Mutational study of a nanobody against a Pseudomonas DUF922 protein

The target was a DUF922 domain-containing protein from Pseudomonas. Its binding site was a largely helical surface bordered by loops.

Target sequence: MIHRNMTKSLLAGFLSMYPLLSTDLALGAEDAGRVLKPGETLVDQVRVRPNIVLTVKQTYATYPVLGQTWQEILSSLQQTPLHVHGSKAYGETQWSWDGDYQLSNADGNCSLAGYNLTLDLTMTIPELRTAGLSEGELAFWRDYANGIASHEQVHAKDAMNAAVAWLEQIATLGAYTNCQGLTDAFNGIQAQSLEALRQRAAYVDAHSLGFPSELLQQTTLDTVISSRPE

Starting nanobody (VHH) sequence: QVQLQESGGGLVQAGGSLRLSCAASGSTSGNYAEGWYRQAPGKEREFVATIRSTRSTWYADSVKGRFTISRDNAKNTVYLQMNSLKPEDTAVYYCAVFVFFYGLGHPLEIYWGQGTQVTVSS

Predicted structure:
């Protein structure tokens, strides 16, 4: 059973391949009035079963892009600190998950007594720091940065969906005659789920999913352009 | 790659009007915006106007109410209608296209035209 939160809009369009309920987890940065600032962490919980809980931590990070002319700004952007699969990248979603599980071993049976999974997500996008651009030029920069963020949000949503799907599978584990058998089944499901997520992430990058064909409306990234450097 | 060709510059009396055109050739398969910049002798290039693919427009304060940027998608051409011209509008006017392409890690690119001279006599 997946706990819904009040924010649904971020995942509604992507669920043909994933459970619909996971869309409620990704509604942080685009919900009305909720704008993540650099360094902020949004924490949500989903209770898949009474004893199986997912905690999702989403952090928004930036790296600086400096310059007063477009030539300087483009040169700074080319120096991006981000690399994905050995290639330069201008946005990144890092994720990791780590769980703490408890086993019950009684009367010749081993079963999962509880599991707490934490999914850590960090989206990193460029932050323009300039005094040299007009408001019209800044509006174009916002469109560019929002396109990057929209693409990275696909990775974040996929990671959240994969975590929920994996926990639903873990929840179907019954009792085993020894804990090694349970642990082997648990690890097997986890390995398959992580590989599927890796393959999905490669597909998203290869097909540029989440980059809009039109300029984005200004959303959660109003803060990606800091005050003028003076 | 995008190639830009400007036209419509010339000599005009103060208070007069000109319409600049910028025809683009090549592919713009990414998200883009188009703009006009100008450079007077001895000065740095400055922003005049931009139009985004969504048709939103922005103007430098010095030209608001006098200049209008517009786009004809069928001709792949952007225009700058310049009314109530002043001697301080005298400059070489440059068309620009700002592009980012679909794909992981594609950088922001800017393409410039070669410029067209506008001279406003007092």
């Amino acid at each position: 059973m997946i706990h819904r939160n009040m924010t649904k809009s971020l995942l509604a369009g992507f669920l043909s391949m994933y459970p619909l309920l996971s869309t409620d987890l990704a509604l942080g940065a685009e919900d009305a009035g909720r704008v993540l600032k650099p360094g902020e962490t949004l924490v949500d919980q989903v209770r898949v079963r009474p004893n199986i809980v997912l905690t999702v931590k989403q952090t928004y990070a930036t790296y600086p892009v400096l310059g007063q002319t477009w030539q300087e700004i483009l040169s700074s952007l080319q120096q991006t600190p981000l690399h994905v699969h050995g290639s330069k990248a201008y946005g990144e979603t890092q994720w990791s998950w780590d769980g703490d599980y408890q086993l019950s071993n009684a009367d010749g049976n081993c079963s999962l007594a509880g599991y707490n999974l934490t999914l850590d997500l960090t989206m990193t996008i460029p932050e323009l720091r300039t005094a040299g651009l007009s408001e019209g030029e800044l509006a174009f920069w916002r469109d560019y940065a929002n396109g990057i963020a929209s693409h990275e949000q696909v990775h974040a949503k996929d990671a959240m969906n994969a975590a929920v799907a994996w926990l639903e599978q873990i929840a179907t584990l019954g009792a085993y005659t020894n804990c090694q058998g349970l642990t082997d089944a648990f690890n097997g499901i986890q390995a398959q789920s992580l590989e599927a997520l890796r393959q999905r992430a490669a597909y998203v990058d290869a097909h540029s999913l989440g980059f809009p064909s039109e300029l984005l409306q200004q959303t959660t990234l109003d803060t990606v352009i800091s005050s003028r450097p003076e | 790659q995008v190639q830009l060709q400007e036209s419509g510059g010339g000599l005009v009396q103060a208070g007069g009007s000109l319409r600049l055109s910028c025809a683009a050739s090549g592919s713009t398969s990414g998200n883009y915006a188009e703009g006009w910049y100008r450079q007077a002798p001895g000065k740095e290039r400055e922003f005049v106007a931009t139009i985004r693919s969504t048709r939103s427009t922005w103007y430098a304060d010095s030209v608001k109410g006098r200049f209008t940027i517009s786009r004809d998608n069928a001709k792949n051409t952007v225009y700058l209608q310049m009314n109530s011209l002043k001697p301080e509008d005298t400059a070489v006017y440059y068309c620009a296209v700002f592009v980012f392409f679909y794909g992981l890690g594609h950088p922001l690119e800017i393409y410039w035209g070669q410029g067209t001279q506008v001279t406003v006599s007092s």

All structures and binding effects described here were inferred by computation, and none was measured. Numbering runs sequentially along each chain rather than by an antibody scheme, and mutations always refer to the binder.

At the start, the binder's CDR3 loop covered a hydrophobic surface formed by target W70, L74, F140 and Y144. CDR1 lay near target L215, CDR2 faced target G136 to D143, and framework Y37 hydrogen-bonded to target W70 and E137. Each variant was built on the working design, meaning the best one so far, and compared with it.

The first variant was Y102E in CDR3, where the tyrosine rested against target F211 and P212 and hydrogen-bonded to the P212 backbone. The modelled interaction became much weaker, and the mutation was dropped. No reliable binding pose emerged. In this arrangement of the loop, a charged carboxylate was probably a poor match for the nonpolar patch.

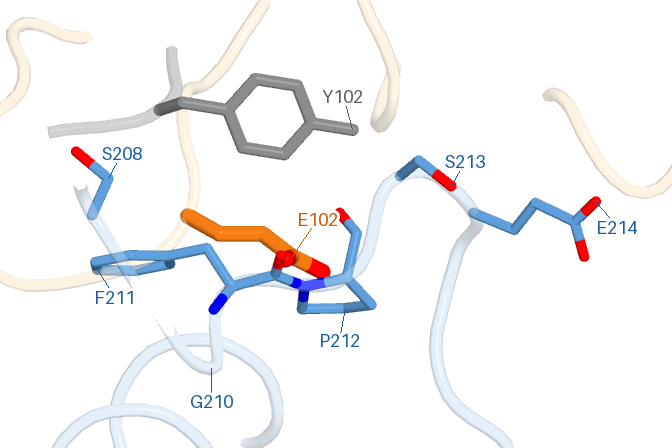
Y102E is overlaid on the earlier pose near target F211 and P212, with the old side chain gray, the new one orange and target residues blue. Dashes in these pictures mark polar contacts in a single prediction; the text counts only contacts that most of the models share.

N31H+R52M changed CDR1 and CDR2. N31 had touched target L215 and hydrogen-bonded to the backbone of P212 and E214, while R52 had touched target L215 and formed a salt bridge with D143. The variant was about equal by the score and was not kept. In a shifted pose, H31 only grazed the target, and M52 lay against target A139, F140 and D143. The methionine's nonpolar packing may have offset the lost polar bonds.

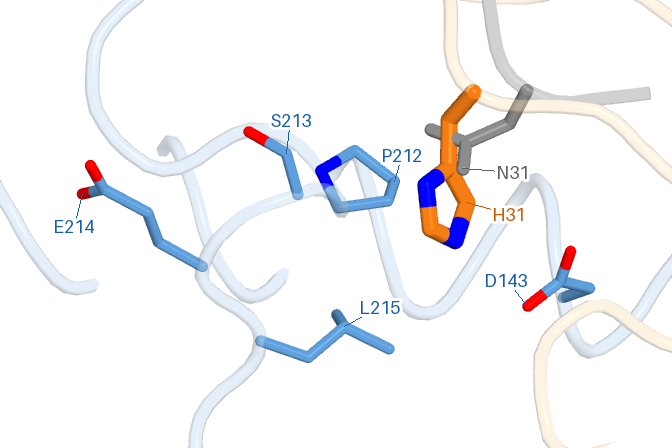
N31H is shown with target D143, P212, S213, E214 and L215.

A33S+T50E altered a CDR1 alanine touching target F140 and a CDR2 threonine touching target G136. The pair was predicted to destabilize the complex greatly and was discarded. The binder could not be placed with confidence. Glutamate may have been too long, or too close to the acidic target E137, although the serine's share was not isolated.

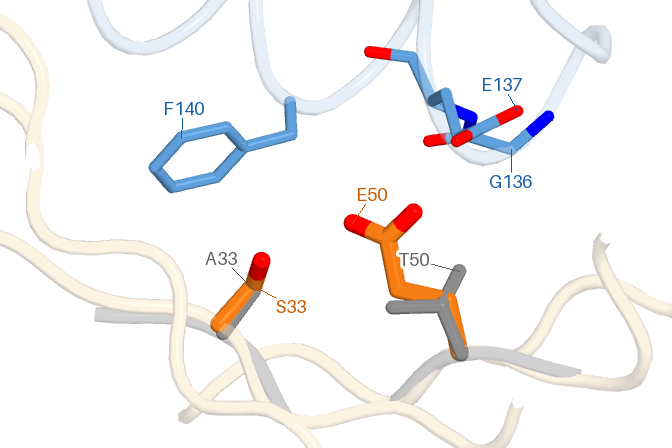
A33S+T50E is overlaid on the earlier pose beside target G136, E137 and F140.

Y102E+G105P again replaced the tyrosine on target F211 and P212, along with a CDR3 glycine that brushed target K88, A89 and Y90. This variant was far inferior by the score, so the starting sequence remained the working design. It gave no dependable pose. The proline evidently did not compensate for the glutamate here, and its own effect could not be read.

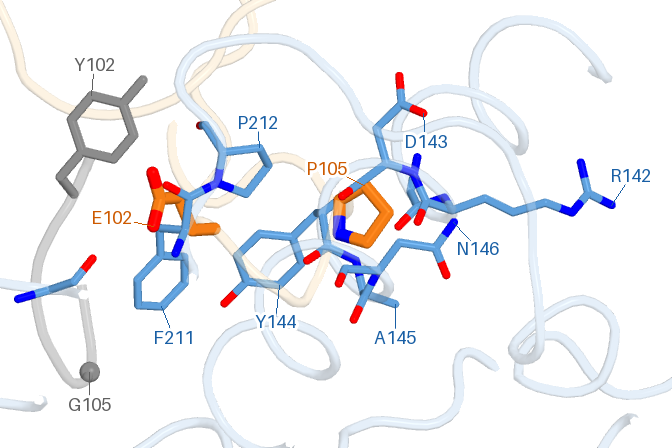
Y102E+G105P is overlaid on the earlier pose with target W141 to N146, S208, F211 and P212.

L108E replaced a CDR3 leucine nestled among target L74, F140, W141 and Y144. The modelled interaction weakened sharply, and leucine was retained. No convincing complex formed. The likely reason was the cost of stripping water from a carboxylate in a hydrophobic pocket that offered no countercharge.

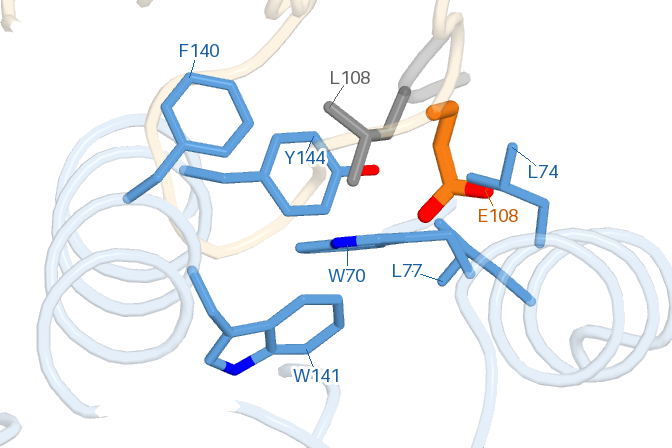
L108E is overlaid on the earlier pose among target W70, L74, L77, F140, W141 and Y144.

R52K exchanged the CDR2 arginine that touched target L215 and paired with D143. The mutation was predicted to stabilize the complex and entered the working design. K52 kept the salt bridge and leaned on target F140. Binder T50, Y102 and P107 gained contacts with target F140, Y144 and Q78, respectively, while some other CDR3 contacts lapsed. The slimmer lysine may have let the binder settle better against the helix.

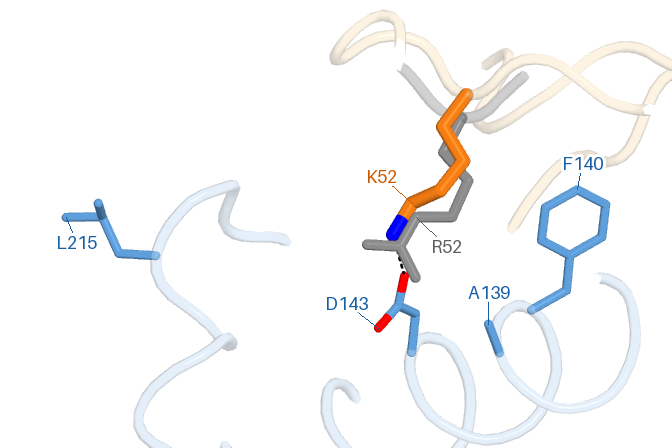
R52K is shown with target A139, F140, D143 and L215.

K52S+F100Y+Y102V changed that lysine and two CDR3 aromatics. F100 had touched target D143 and Y144, and Y102 had spanned target Y144, G147, I148, F211 and P212. Predicted stability was essentially unchanged, and the variant was set aside. The pose moved, leaving S52 without a lasting partner, Y100 on target Y144 and F211, and V102 on target S208. New packing of binder L108 against target L77 and F140 may have balanced the losses.

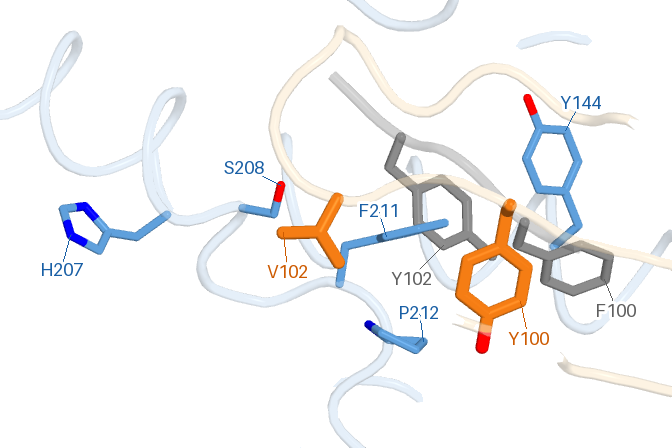
F100Y and Y102V are shown near target Y144, S208, F211 and P212, with the old binder overlaid on the new pose.

K52Y+F98Y replaced the lysine paired with target D143 and a CDR3 phenylalanine lying against target W70 and F140. By the score, the variant was far inferior, and it was dropped. Its position on the target was uncertain. A bulky ring at binder position 52 or a buried hydroxyl at 98 could each have disturbed the fit.

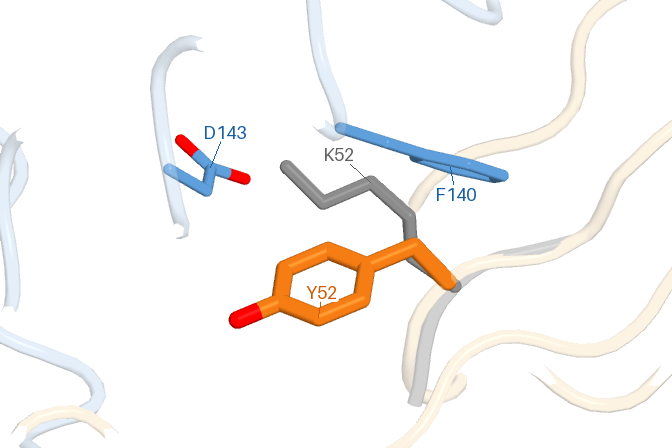
K52Y is overlaid on the earlier pose beside target F140 and D143.

K52R+W58D restored arginine beside target F140 and D143 and replaced a CDR2 tryptophan covering target G136. The modelled interaction grew much weaker, so neither mutation was kept. In a shifted pose, R52 still paired with target D143, and D58 hydrogen-bonded to the target G136 backbone. Undoing the earlier gain probably contributed, and aspartate may have been a poor substitute for a broad ring lying over glycine.

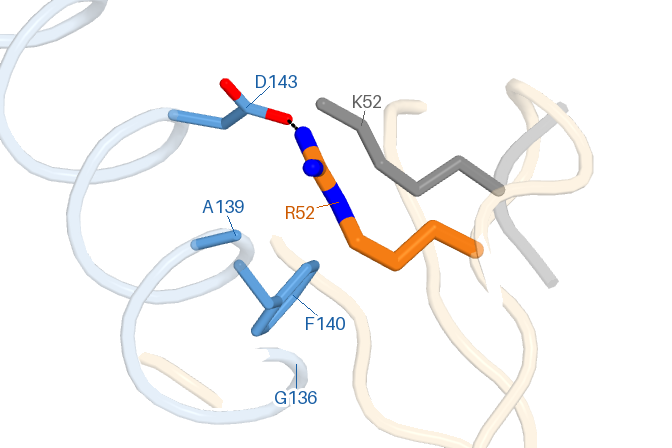
K52R is shown with target G136, A139, F140 and D143.

T54R+G105P changed a CDR2 threonine with no persistent target contact and the CDR3 glycine, which by now shared a backbone hydrogen bond with target K88. The variant was superior by the score and became the working design. P105 sat against target K88, A89 and Y90, while R54 remained unengaged. As the pose shifted, binder F100 reached target F211, L104 reached target D205, and the H106 backbone bonded to target Y144, while Y102 left target Y144 and I148. Proline may have stiffened CDR3 in a useful shape, although a contribution from the arginine could not be excluded.

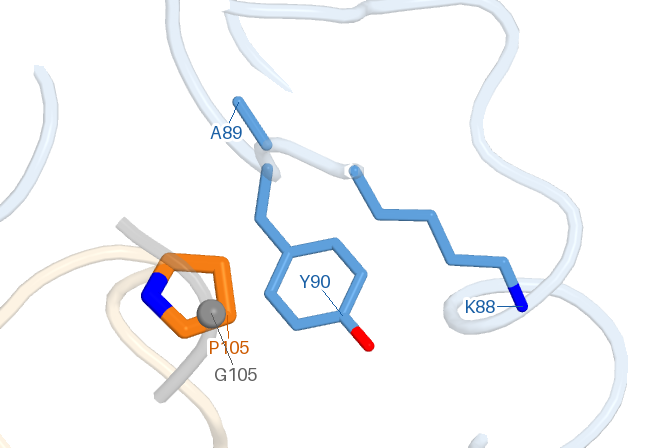
G105P is shown with target K88, A89 and Y90.

Y102P+I110V altered two CDR3 residues. Y102 now only skimmed target S208, whereas I110 rested on target W70 and L74. Severe destabilization of the complex was predicted, and the pair was rejected. No trustworthy pose was found. Proline at 102 may have distorted the loop, or the shorter valine may have left a gap in the hydrophobic packing.

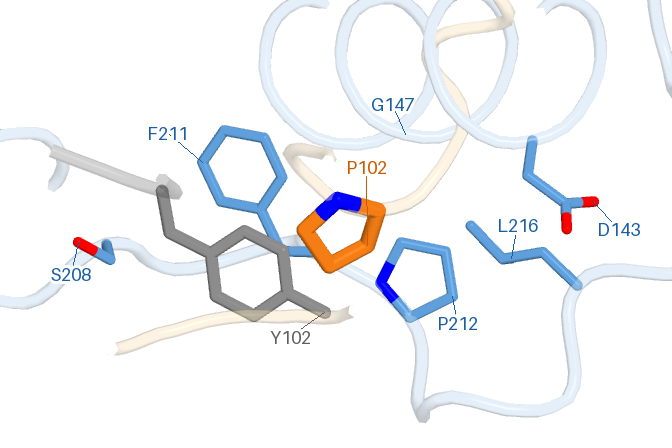
Y102P is overlaid on the earlier pose near target S208, F211, P212 and L216.

K52Q+S56K+F100H changed the partner of target D143, a CDR2 serine without a regular contact, and the ring touching target Y144 and F211. The modelled interaction was about as strong as before, and the working design stood. After a shift in pose, Q52 touched target F140 and hydrogen-bonded to the G136 backbone, H100 stayed on target F211, and K56 found no partner. The glutamine's contacts may have stood in for the salt bridge.

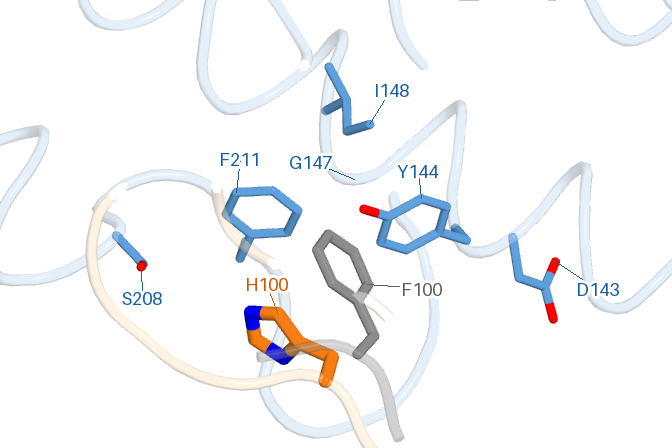
F100H is shown with target D143, Y144, G147, I148, S208 and F211.

W58Y+Y102E+I110L replaced the tryptophan on target G136 and A139, the tyrosine at the edge of target S208, and the isoleucine on target W70 and L74. The modelled interaction became stronger, and all three mutations were carried forward. In the new pose, Y58 preserved the tryptophan's contacts, L110 touched target L74, and E102 lay against target H207 and L216. Glutamate was probably acceptable now because position 102 had already moved off the nonpolar patch at target F211 and P212. The gain could not be assigned to any one mutation.

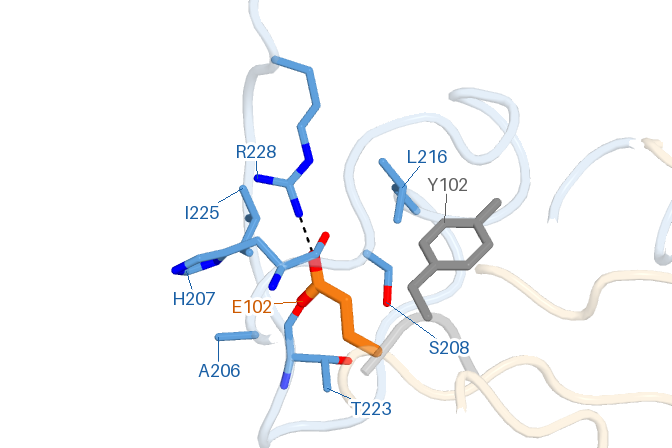
Y102E is shown with target A206, H207, S208, L216 and R228.

Y32M+P107E changed a CDR1 tyrosine touching target F140 and L215 and a CDR3 proline in slight contact with target Y90 and Y144. The pair was predicted to stabilize the complex and joined the working design. M32 kept the tyrosine's partners and added target Y144. E107 hydrogen-bonded to target Q78 and Y90 and formed a salt bridge with R228, while binder E102 gained a hydrogen bond to target H207. Both flexible nonpolar packing and a well-partnered charge plausibly helped, though neither was tested alone.

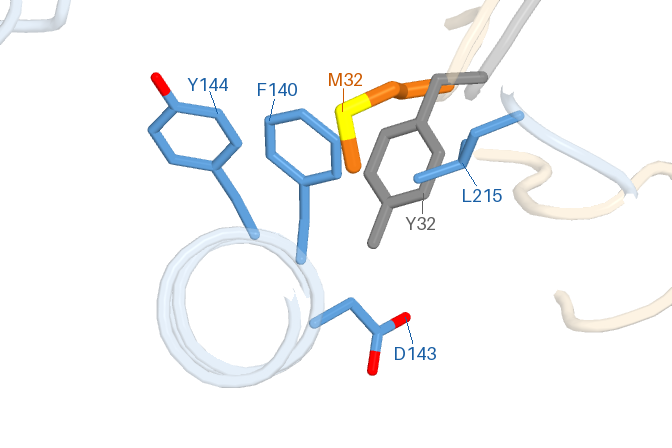
Y32M is shown with target F140, D143, Y144 and L215.

G103S added a side chain to a CDR3 glycine whose backbone hydrogen-bonded to target S208. The result was far inferior by the score, and glycine stayed. The pose shifted, S103 merely brushed target S208, and binder E102 lost its hold on target H207, bonding through its backbone to S208 instead. The loop probably needed glycine's small size or backbone freedom at this point.

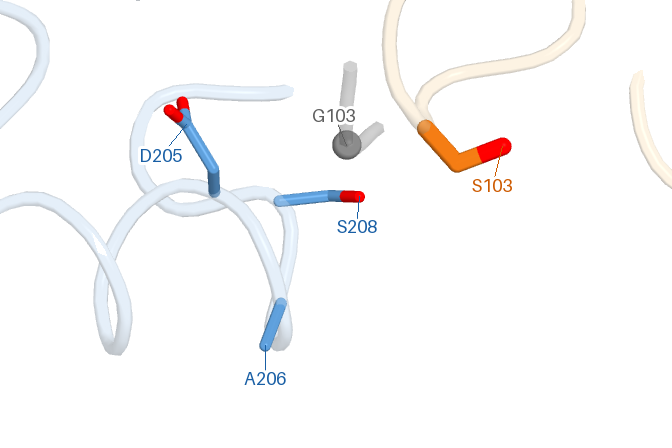
G103S is shown with target D205, A206 and S208.

T28S+E109G replaced a CDR1 threonine that grazed target Q218 and a CDR3 glutamate in a salt bridge with target R228. The modelled interaction was much weaker, and the variant was discarded. Neither new residue held a stable contact, and in the altered pose binder E102 left target H207 and H106 left target D205. Losing the charge pair and loosening the loop seemed a likelier cause than the peripheral serine, but the two mutations were not separated.

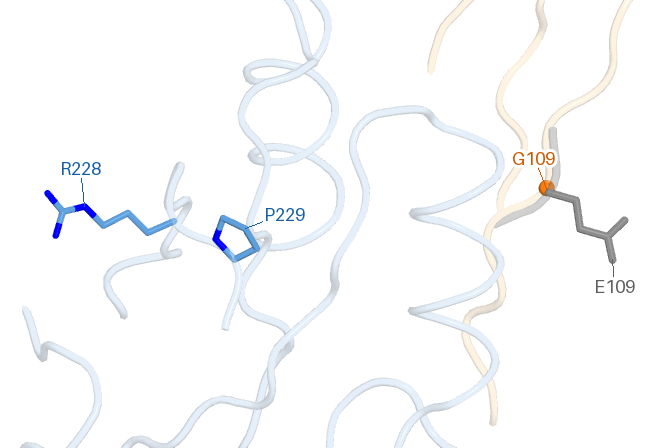
E109G is shown with target R228 and P229.

The best design overall carried Y32M+R52K+T54R+W58Y+Y102E+G105P+P107E+I110L. It was far superior to the start by the score, and its interface was predicted with confidence.

Final nanobody sequence: QVQLQESGGGLVQAGGSLRLSCAASGSTSGNMAEGWYRQAPGKEREFVATIKSRRSTYYADSVKGRFTISRDNAKNTVYLQMNSLKPEDTAVYYCAVFVFFEGLPHELELYWGQGTQVTVSS

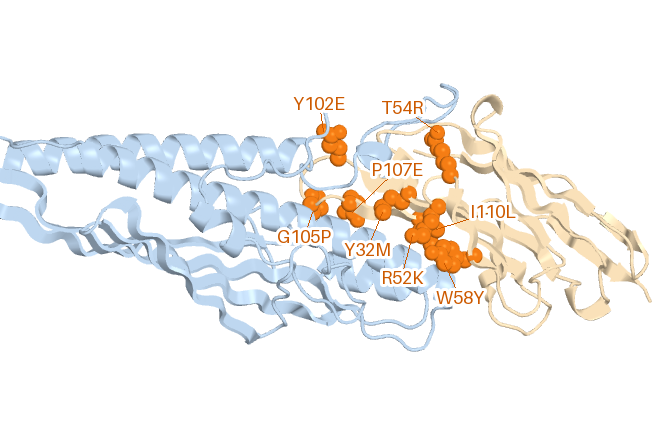
The final complex is shown with the target pale blue, the binder pale orange and the side chains that differ from the start as orange spheres.

Taken together, the predictions favored a binder that covered target W70, L74, F140 and Y144 with nonpolar side chains, supplied here by M32, A33, F98, F100, L108 and L110. Beside this core, they favored an aromatic ring at binder position 58 over target G136, with framework Y37 bonding to target W70 and E137. Lysine was preferred to arginine at binder position 52, opposite target D143, although methionine, serine and glutamine were each tolerated alongside other mutations.

In CDR3, the favored design had glycine at 103, proline at 105 against target K88 to Y90, and L104 and H106 bonding around target H151, D205 and S208. Acidic residues suited places with polar partners, with binder E107 and E109 meeting target R228, and E102 meeting target H207 only after the pose had changed. The predictions argued against a carboxylate at binder position 108, or at 102 while it faced target F211 and P212, and against serine at 103. Less certainly, because they came with other mutations, they disfavored acids at 50 and 58, tyrosine at 52 or 98, proline at 102 and removal of the glutamate at 109.